# Antibody substitutions against Contactin-6

The target is a fibronectin type-III domain of mouse Contactin-6.

Target sequence: APGNINGGGGSRSELVITWEAIPEELQNGEGFGYIVMFRPVGTTAWMKERVALVESSKFIYRNESIMPLSPFEVKVGVYNNEGEGSLSTVTIVYSGED

Starting antibody Fv, numbered sequentially along each chain: VH: EVQLQESGAELMKPGASVKISCKATGYTFTDYDMEWIKQRPGHSLEWIGEIDVGYGSAYYNEKVKGKVTFTADASSNTAYMQLSSLTSEDSAVYYCARSGAVFDYWGQGTTLTVSS VL: DIELTQSPATLSVTPGDSVSLSCRASQSIRIVLHWYQQKSHESPRLLIKYANILESGIPSRFSGSGSGTDFTLSINSVETEDFGVYFCQQGLRAPRTFGGGTKLDIK

Computed backbone of the complex, before any changes:
Amino acid sequence: APGNINGGGGSRSELVITWEAIPEELQNGEGFGYIVMFRPVGTTAWMKERVALVESSKFIYRNESIMPLSPFEVKVGVYNNEGEGSLSTVTIVYSGED
Amino acid sequence: EVQLQESGAELMKPGASVKISCKATGYTFTDYDMEWIKQRPGHSLEWIGEIDVGYGSAYYNEKVKGKVTFTADASSNTAYMQLSSLTSEDSAVYYCARSGAVFDYWGQGTTLTVSS
Amino acid sequence: DIELTQSPATLSVTPGDSVSLSCRASQSIRIVLHWYQQKSHESPRLLIKYANILESGIPSRFSGSGSGTDFTLSINSVETEDFGVYFCQQGLRAPRTFGGGTKLDIK
């Protein structure tokens, strides 16, 4: 699972998530990419997005309903053509400022 | 409502292995991660790690790597922690806790005593 | 790892006193700091989440404040049921870490 999950910045209505990319020599299988799971603190349903390797180690979620400086639970994992790998632990990432 | 019921106290010999269970009721088991916390007598709380009980991914504190293994059985709403190669340093109370961004519900604790 | 340092280690007070307990983080954790109470022979109980949000069912004499690295738990007019040990915990990122605790004793 990717480490050094971080975030912040961006405009209001944006959630910016970054992580430390898995080195190429540790990437298993064809079709390697990342899974970003996130949800507002206090909710139960996870939003889940796949990020292709060419898009690298950053994900931006935009939604006008996002409150500024709002906390989100974030997990990042990996996938390839054979399926999904392990997920990180939860990191708290805040949405952008007003 | 939400309850986490842990297995009973254990008295073990050095070198043995033990498996502690944590049965969850009152909520959808797979919606929340399960945390494990250690407390030795007279010491603070120490986070052992967590398991995403739906996805099966486990994360371990580096301090306990090789000592513990987390598993879960979604059909019985039960999480497990196995400790191996027990020593006296493993004598402690072990808690499970539900993670919904914070540790909002805790089991009653399982006392493990490792004695020669 | 993010270290949490609680002070003082022990507070001896008379019921009716007001007290403040300190928790300091080794690096900024924004407001992702939670407080737990543990009475003798019991499991920890969540009191305050995200620095200043009181958990449902916790008496209003408890309050929390702080952000960044310096956090305070305040108890206004301590009652006899409040004696025990108080822990802070950061939830920003793994590994999750706890402070060493502050024991609140009767004087």

All structures here are computer models, and the binding outcomes are predictions drawn from them, not measurements.

## Step 1: heavy Ser99→Gly

Heavy Ser99, in CDR-H3, has no stable contact with the target. From what the model says, Ser99→Gly likely enhances binding, and the variant becomes the incumbent.

Glycine makes no stable contact either, but nearby heavy Ala101 shifts its packing from target Val41 and Glu73 to Ile92. Glycine's flexibility may let the loop settle against this hydrophobic side chain.

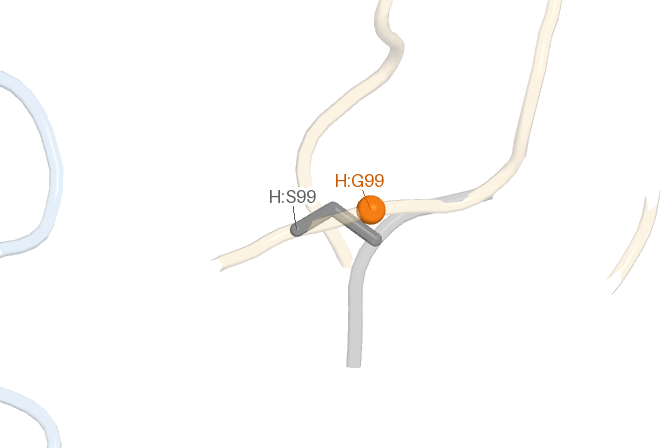
Heavy Ser99→Gly, with the old side chain gray and the new orange; target residues, blue in close-ups, are too distant to appear here. Throughout, dashed lines are the polar contacts of just the one model drawn; the discussion ignores those that don't recur across predictions.

## Step 2: light Ile31→Leu

Light Ile31, in CDR-L1, only grazes target Tyr94. The leucine variant is predicted to bind much tighter than the incumbent and takes its place.

Leucine also just brushes Tyr94, so the contacts do not explain the gain. Isoleucine branches close to the backbone, and removing it may ease a constraint on the loop.

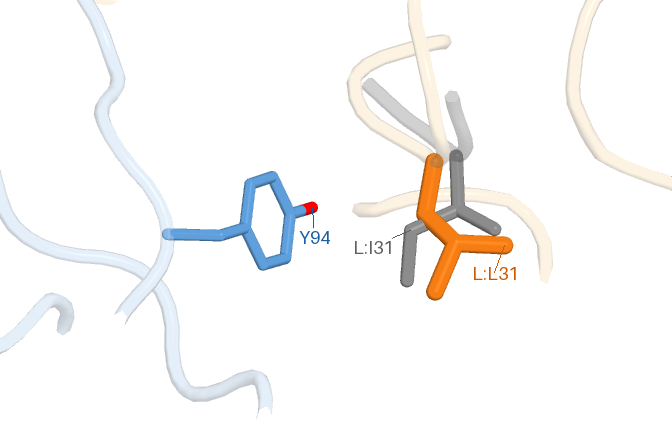
Light Ile31→Leu beside target Tyr94.

## Step 3: heavy Asp33→Asn

Heavy Asp33, in CDR-H1, forms a salt bridge with target Lys75. Asp33→Asn against the incumbent: weaker predicted binding, so aspartate stays.

Asparagine hydrogen-bonds to Lys75 but is neutral. Since the two side chains are nearly the same size, the lost charge is the likely cause.

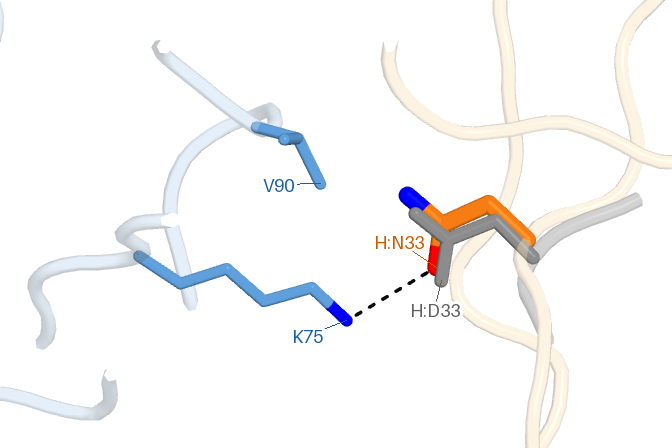
Heavy Asp33→Asn with target Lys75 and Val90.

## Step 4: heavy Ser57→Tyr

Heavy Ser57, in CDR-H2, rests against target Ser86 and Leu87 and hydrogen-bonds to the Leu87 backbone. The model suggests that Ser57→Tyr has little effect on binding, and the incumbent stands.

Tyrosine packs along target Gly85, Ser86 and Leu87, bonding to the Gly85 backbone instead. Meanwhile, heavy Tyr55 loses its hydrogen bond to target Glu84, so gains and losses may cancel.

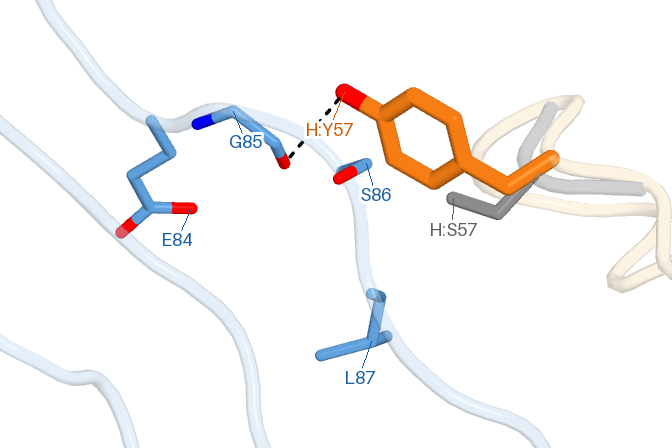
Heavy Ser57→Tyr with target Glu84, Gly85, Ser86 and Leu87.

## Step 5: light Arg30→Lys

Light Arg30, in CDR-L1, lies against target Tyr94. The lysine variant and the incumbent are predicted to bind about equally, so arginine is kept.

Lysine makes the same contact. Both side chains have a hydrocarbon stretch that can rest on an aromatic ring, which may be all this spot requires.

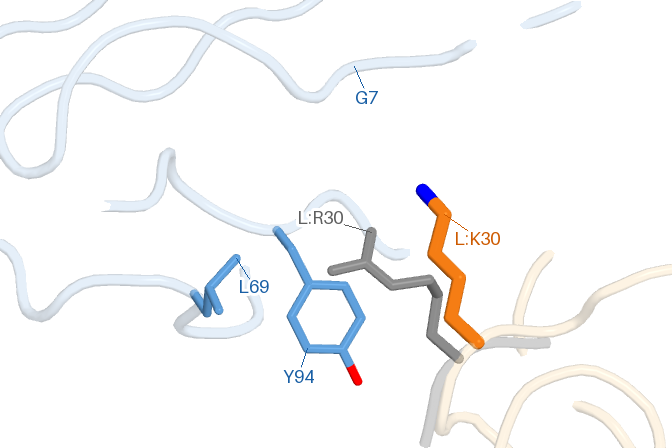
Light Arg30→Lys with target Gly7, Leu69 and Tyr94.

## Step 6: light Tyr50→Thr

Light Tyr50, in CDR-L2, packs against target Val41. Tyr50→Thr against the incumbent: far weaker in the model, and not carried forward.

Threonine has no lasting target contact, probably because it is too short to cover the hydrophobic valine. Heavy Glu50 gains a hydrogen bond to the target Val90 backbone, apparently too little to compensate.

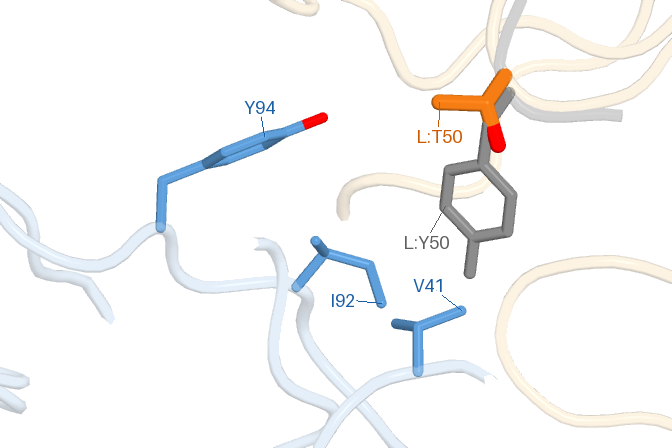
Light Tyr50→Thr with target Val41, Ile92 and Tyr94.

## Step 7: heavy Tyr55→Thr

Heavy Tyr55, in CDR-H2, packs against target Met37 and Leu87 and hydrogen-bonds to Lys48 and Glu84. According to the model, Tyr55→Thr likely leaves binding much as it was. The incumbent remains.

Threonine retains only a faint touch on Leu87, so the contacts do not account for this tolerance. Perhaps the tyrosine's hydrogen bonds are worth little more than the bonds to water they replace.

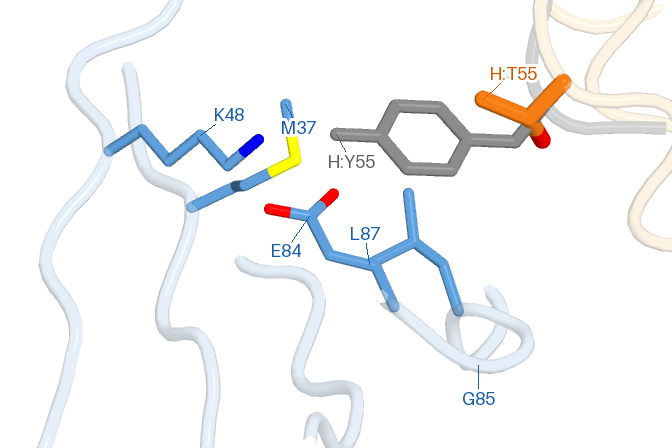
Heavy Tyr55→Thr with target Met37, Lys48, Glu84, Gly85 and Leu87.

## Step 8: light Ala94→Val

Light Ala94, in CDR-L3, sits against target Thr89. The valine variant is expected to bind more weakly than the incumbent and is set aside.

Valine still meets Thr89, and light Tyr50 gains contact with target Ile92. However, light Leu92 loses its backbone hydrogen bond with Ile92, and light Val32 leaves target Tyr94. The extra bulk seems to push the light chain out of position.

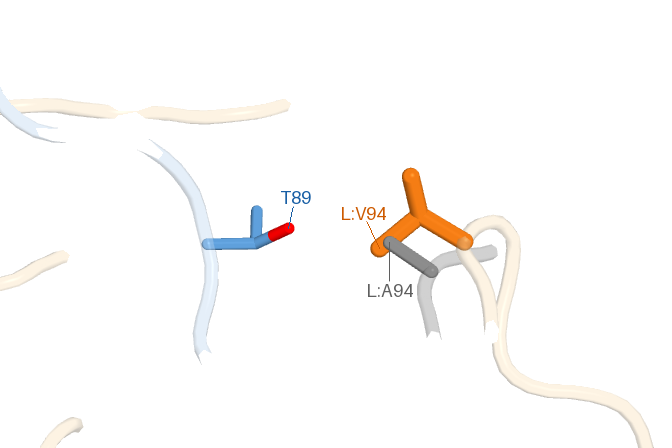
Light Ala94→Val beside target Thr89.

## Step 9: heavy Asp33→Lys

The incumbent's heavy Asp33 pairs with the positive charge of target Lys75. Asp33→Lys against the incumbent: much weaker predicted binding, so aspartate is retained.

The model cannot place this variant on the target reliably. Reversing the charge probably turns attraction into repulsion, consistent with the milder loss for neutral asparagine.

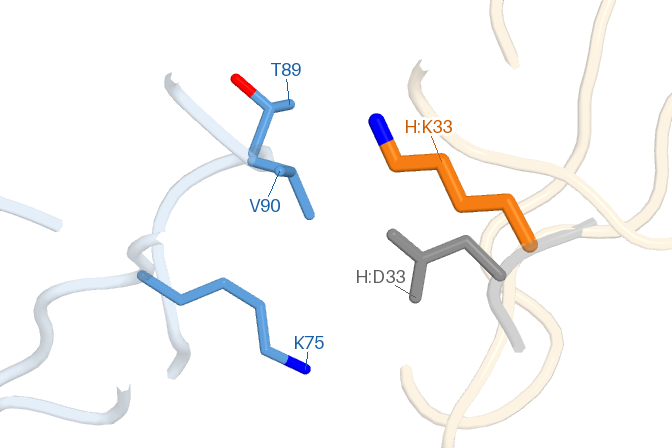
Heavy Asp33→Lys with target Lys75, Thr89 and Val90.

## Step 10: light Leu31→Gly

Light Leu31, adopted in step 2, makes marginal contact with target Tyr94. The model indicates that Leu31→Gly likely changes binding little, and leucine stays.

Glycine hydrogen-bonds to Tyr94 through its backbone. That bond may offset the missing side chain, but the result also suggests that the earlier gain came more from removing isoleucine than from adding leucine.

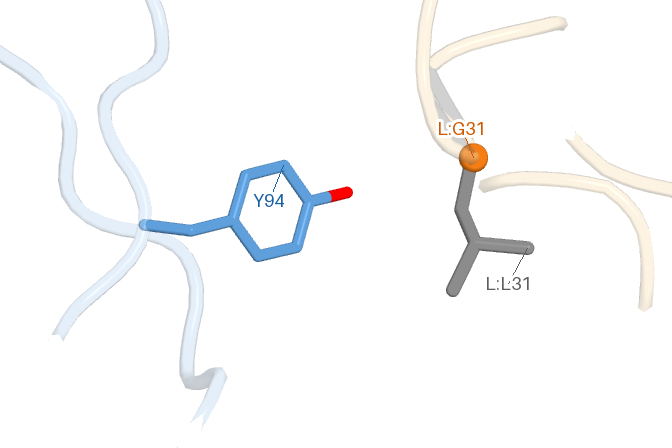
Light Leu31→Gly beside target Tyr94.

## Step 11: heavy Asp33→Tyr

Heavy Asp33 reaches target Lys75 with a short, acidic side chain. The tyrosine variant is predicted to bind far more weakly than the incumbent and is dropped.

No dependable bound arrangement emerges. Tyrosine removes the charge, as asparagine does, and its large ring may also crowd the site.

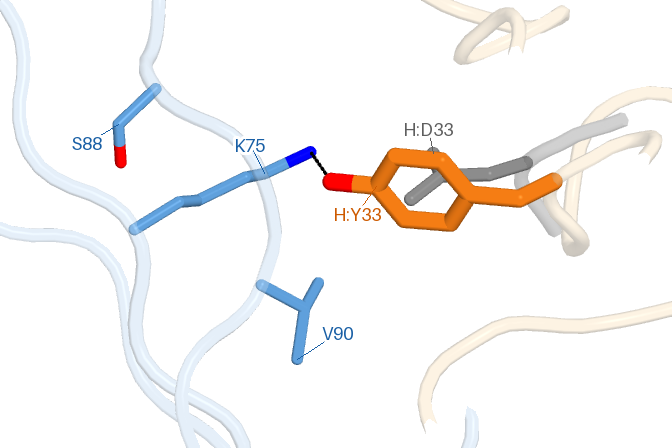
Heavy Asp33→Tyr with target Lys75, Ser88 and Val90.

## Step 12: light Gly91→Asp

Light Gly91, in CDR-L3, scarcely touches target Ile92. Gly91→Asp against the incumbent: far weaker by prediction, so glycine remains.

Aspartate finds no stable target partner. Heavy Ala101 and light Leu92 both stop packing on target Ile92, and Leu92 loses its backbone hydrogen bond there. Heavy Glu50, Tyr59 and Ala101 gain contacts with the target's Val90 backbone, Ser88 and Glu73, respectively. A charged side chain likely disrupts the close hydrophobic fit around Ile92.

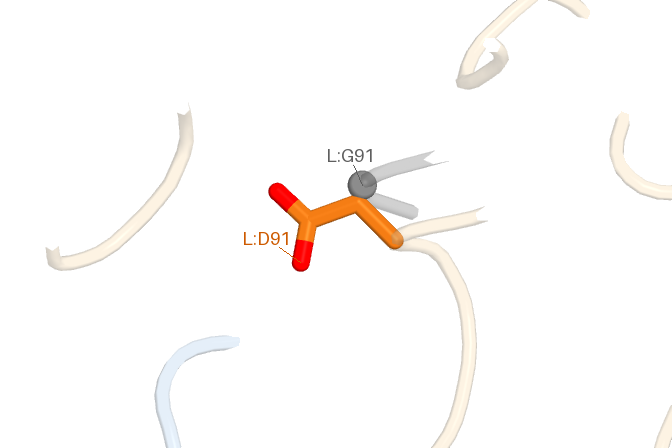
Light Gly91→Asp, with no target residue near enough to be drawn.

## Step 13: heavy Tyr32→Asp

Heavy Tyr32, in CDR-H1, leans on target Thr44. From what the model says, Tyr32→Asp likely makes little difference to binding. The incumbent is unchanged.

Aspartate forms a salt bridge with target Arg39, while the packing of heavy residues 31 and 32 on Thr44 disappears. This looks like an even trade of packing for charge pairing.

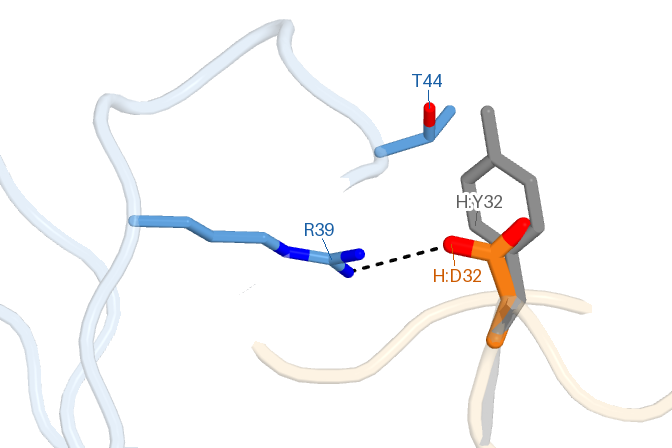
Heavy Tyr32→Asp with target Arg39 and Thr44.

## Step 14: heavy Glu50→Tyr

Heavy Glu50, in CDR-H2, packs against target Thr89. Compared with the incumbent, the tyrosine variant is predicted to bind much more weakly, and it is not kept.

Tyrosine contacts target Ser88 and Thr89 and hydrogen-bonds to the Ser88 backbone, while light Tyr50 gains contact with target Ile92. Yet heavy Ser57 no longer packs on target Leu87, nor light Val32 on target Tyr94. The ring may wedge the partners apart, and losing a negative charge near target Lys75 could add to the cost.

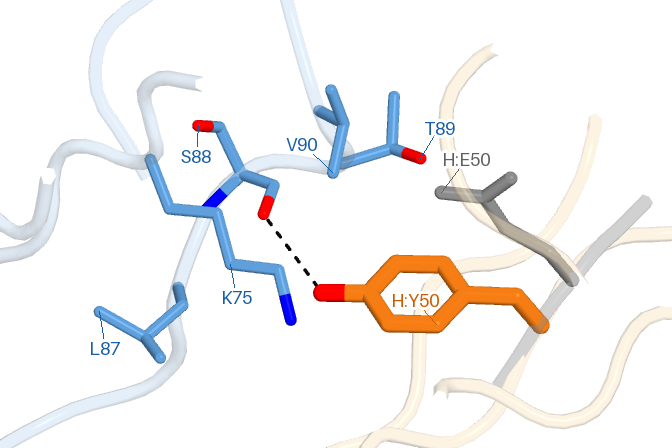
Heavy Glu50→Tyr with target Lys75, Leu87, Ser88, Thr89 and Val90.

## Step 15: light Arg30→Ile

Light Arg30 rests its long, charged side chain on target Tyr94. Arg30→Ile against the incumbent: roughly equivalent in the model, so arginine stays.

Isoleucine packs on Tyr94 too. Together with the lysine result, this suggests that the contact needs only some hydrocarbon surface, with or without a charge.

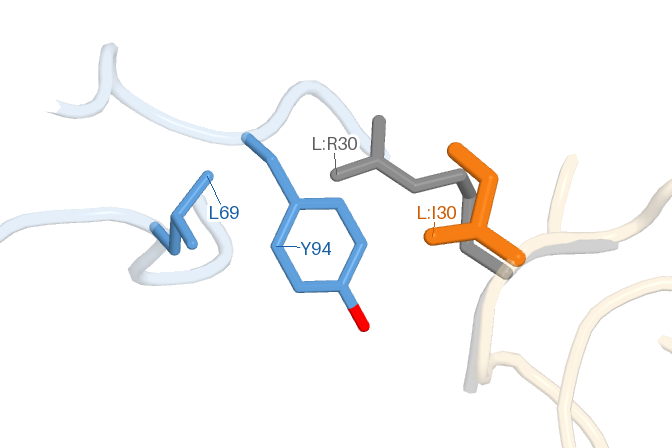
Light Arg30→Ile with target Leu69 and Tyr94.

## The final design

The best design combines heavy Ser99→Gly and light Ile31→Leu. It is predicted to bind far better than the starting antibody, though confidence in its modelled interface is only moderate.

Final sequences: VH: EVQLQESGAELMKPGASVKISCKATGYTFTDYDMEWIKQRPGHSLEWIGEIDVGYGSAYYNEKVKGKVTFTADASSNTAYMQLSSLTSEDSAVYYCARGGAVFDYWGQGTTLTVSS VL: DIELTQSPATLSVTPGDSVSLSCRASQSIRLVLHWYQQKSHESPRLLIKYANILESGIPSRFSGSGSGTDFTLSINSVETEDFGVYFCQQGLRAPRTFGGGTKLDIK

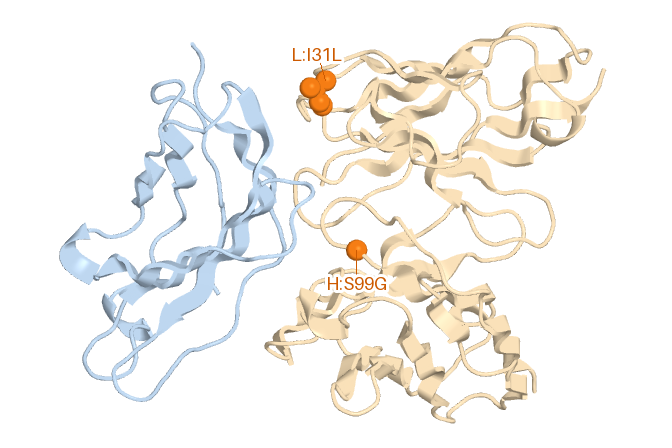
The final complex, with the target pale blue, the antibody pale orange and side chains that differ from the start as orange spheres.

## What this target wants

The predictions favor a short, acidic side chain at heavy 33, facing target Lys75; neutral, bulky and positive replacements all fare worse. Heavy Asp52 pairs with the same lysine but is untested.

They also favor preserving the fit around target Ile92 and Tyr94, made by heavy Ala101 and light Val32 and Leu92, including Leu92's backbone hydrogen bond. Nearby loop positions do best with glycine at heavy 99, and leucine or glycine rather than isoleucine at light 31. Light 50 appears to need a large side chain such as tyrosine to reach target Val41.

Light 30 and heavy 32, 55 and 57 tolerate the replacements tried, without a predicted gain. The changes to avoid are added bulk at heavy Glu50 or light Ala94, both against target Thr89, and a charged side chain in place of light Gly91.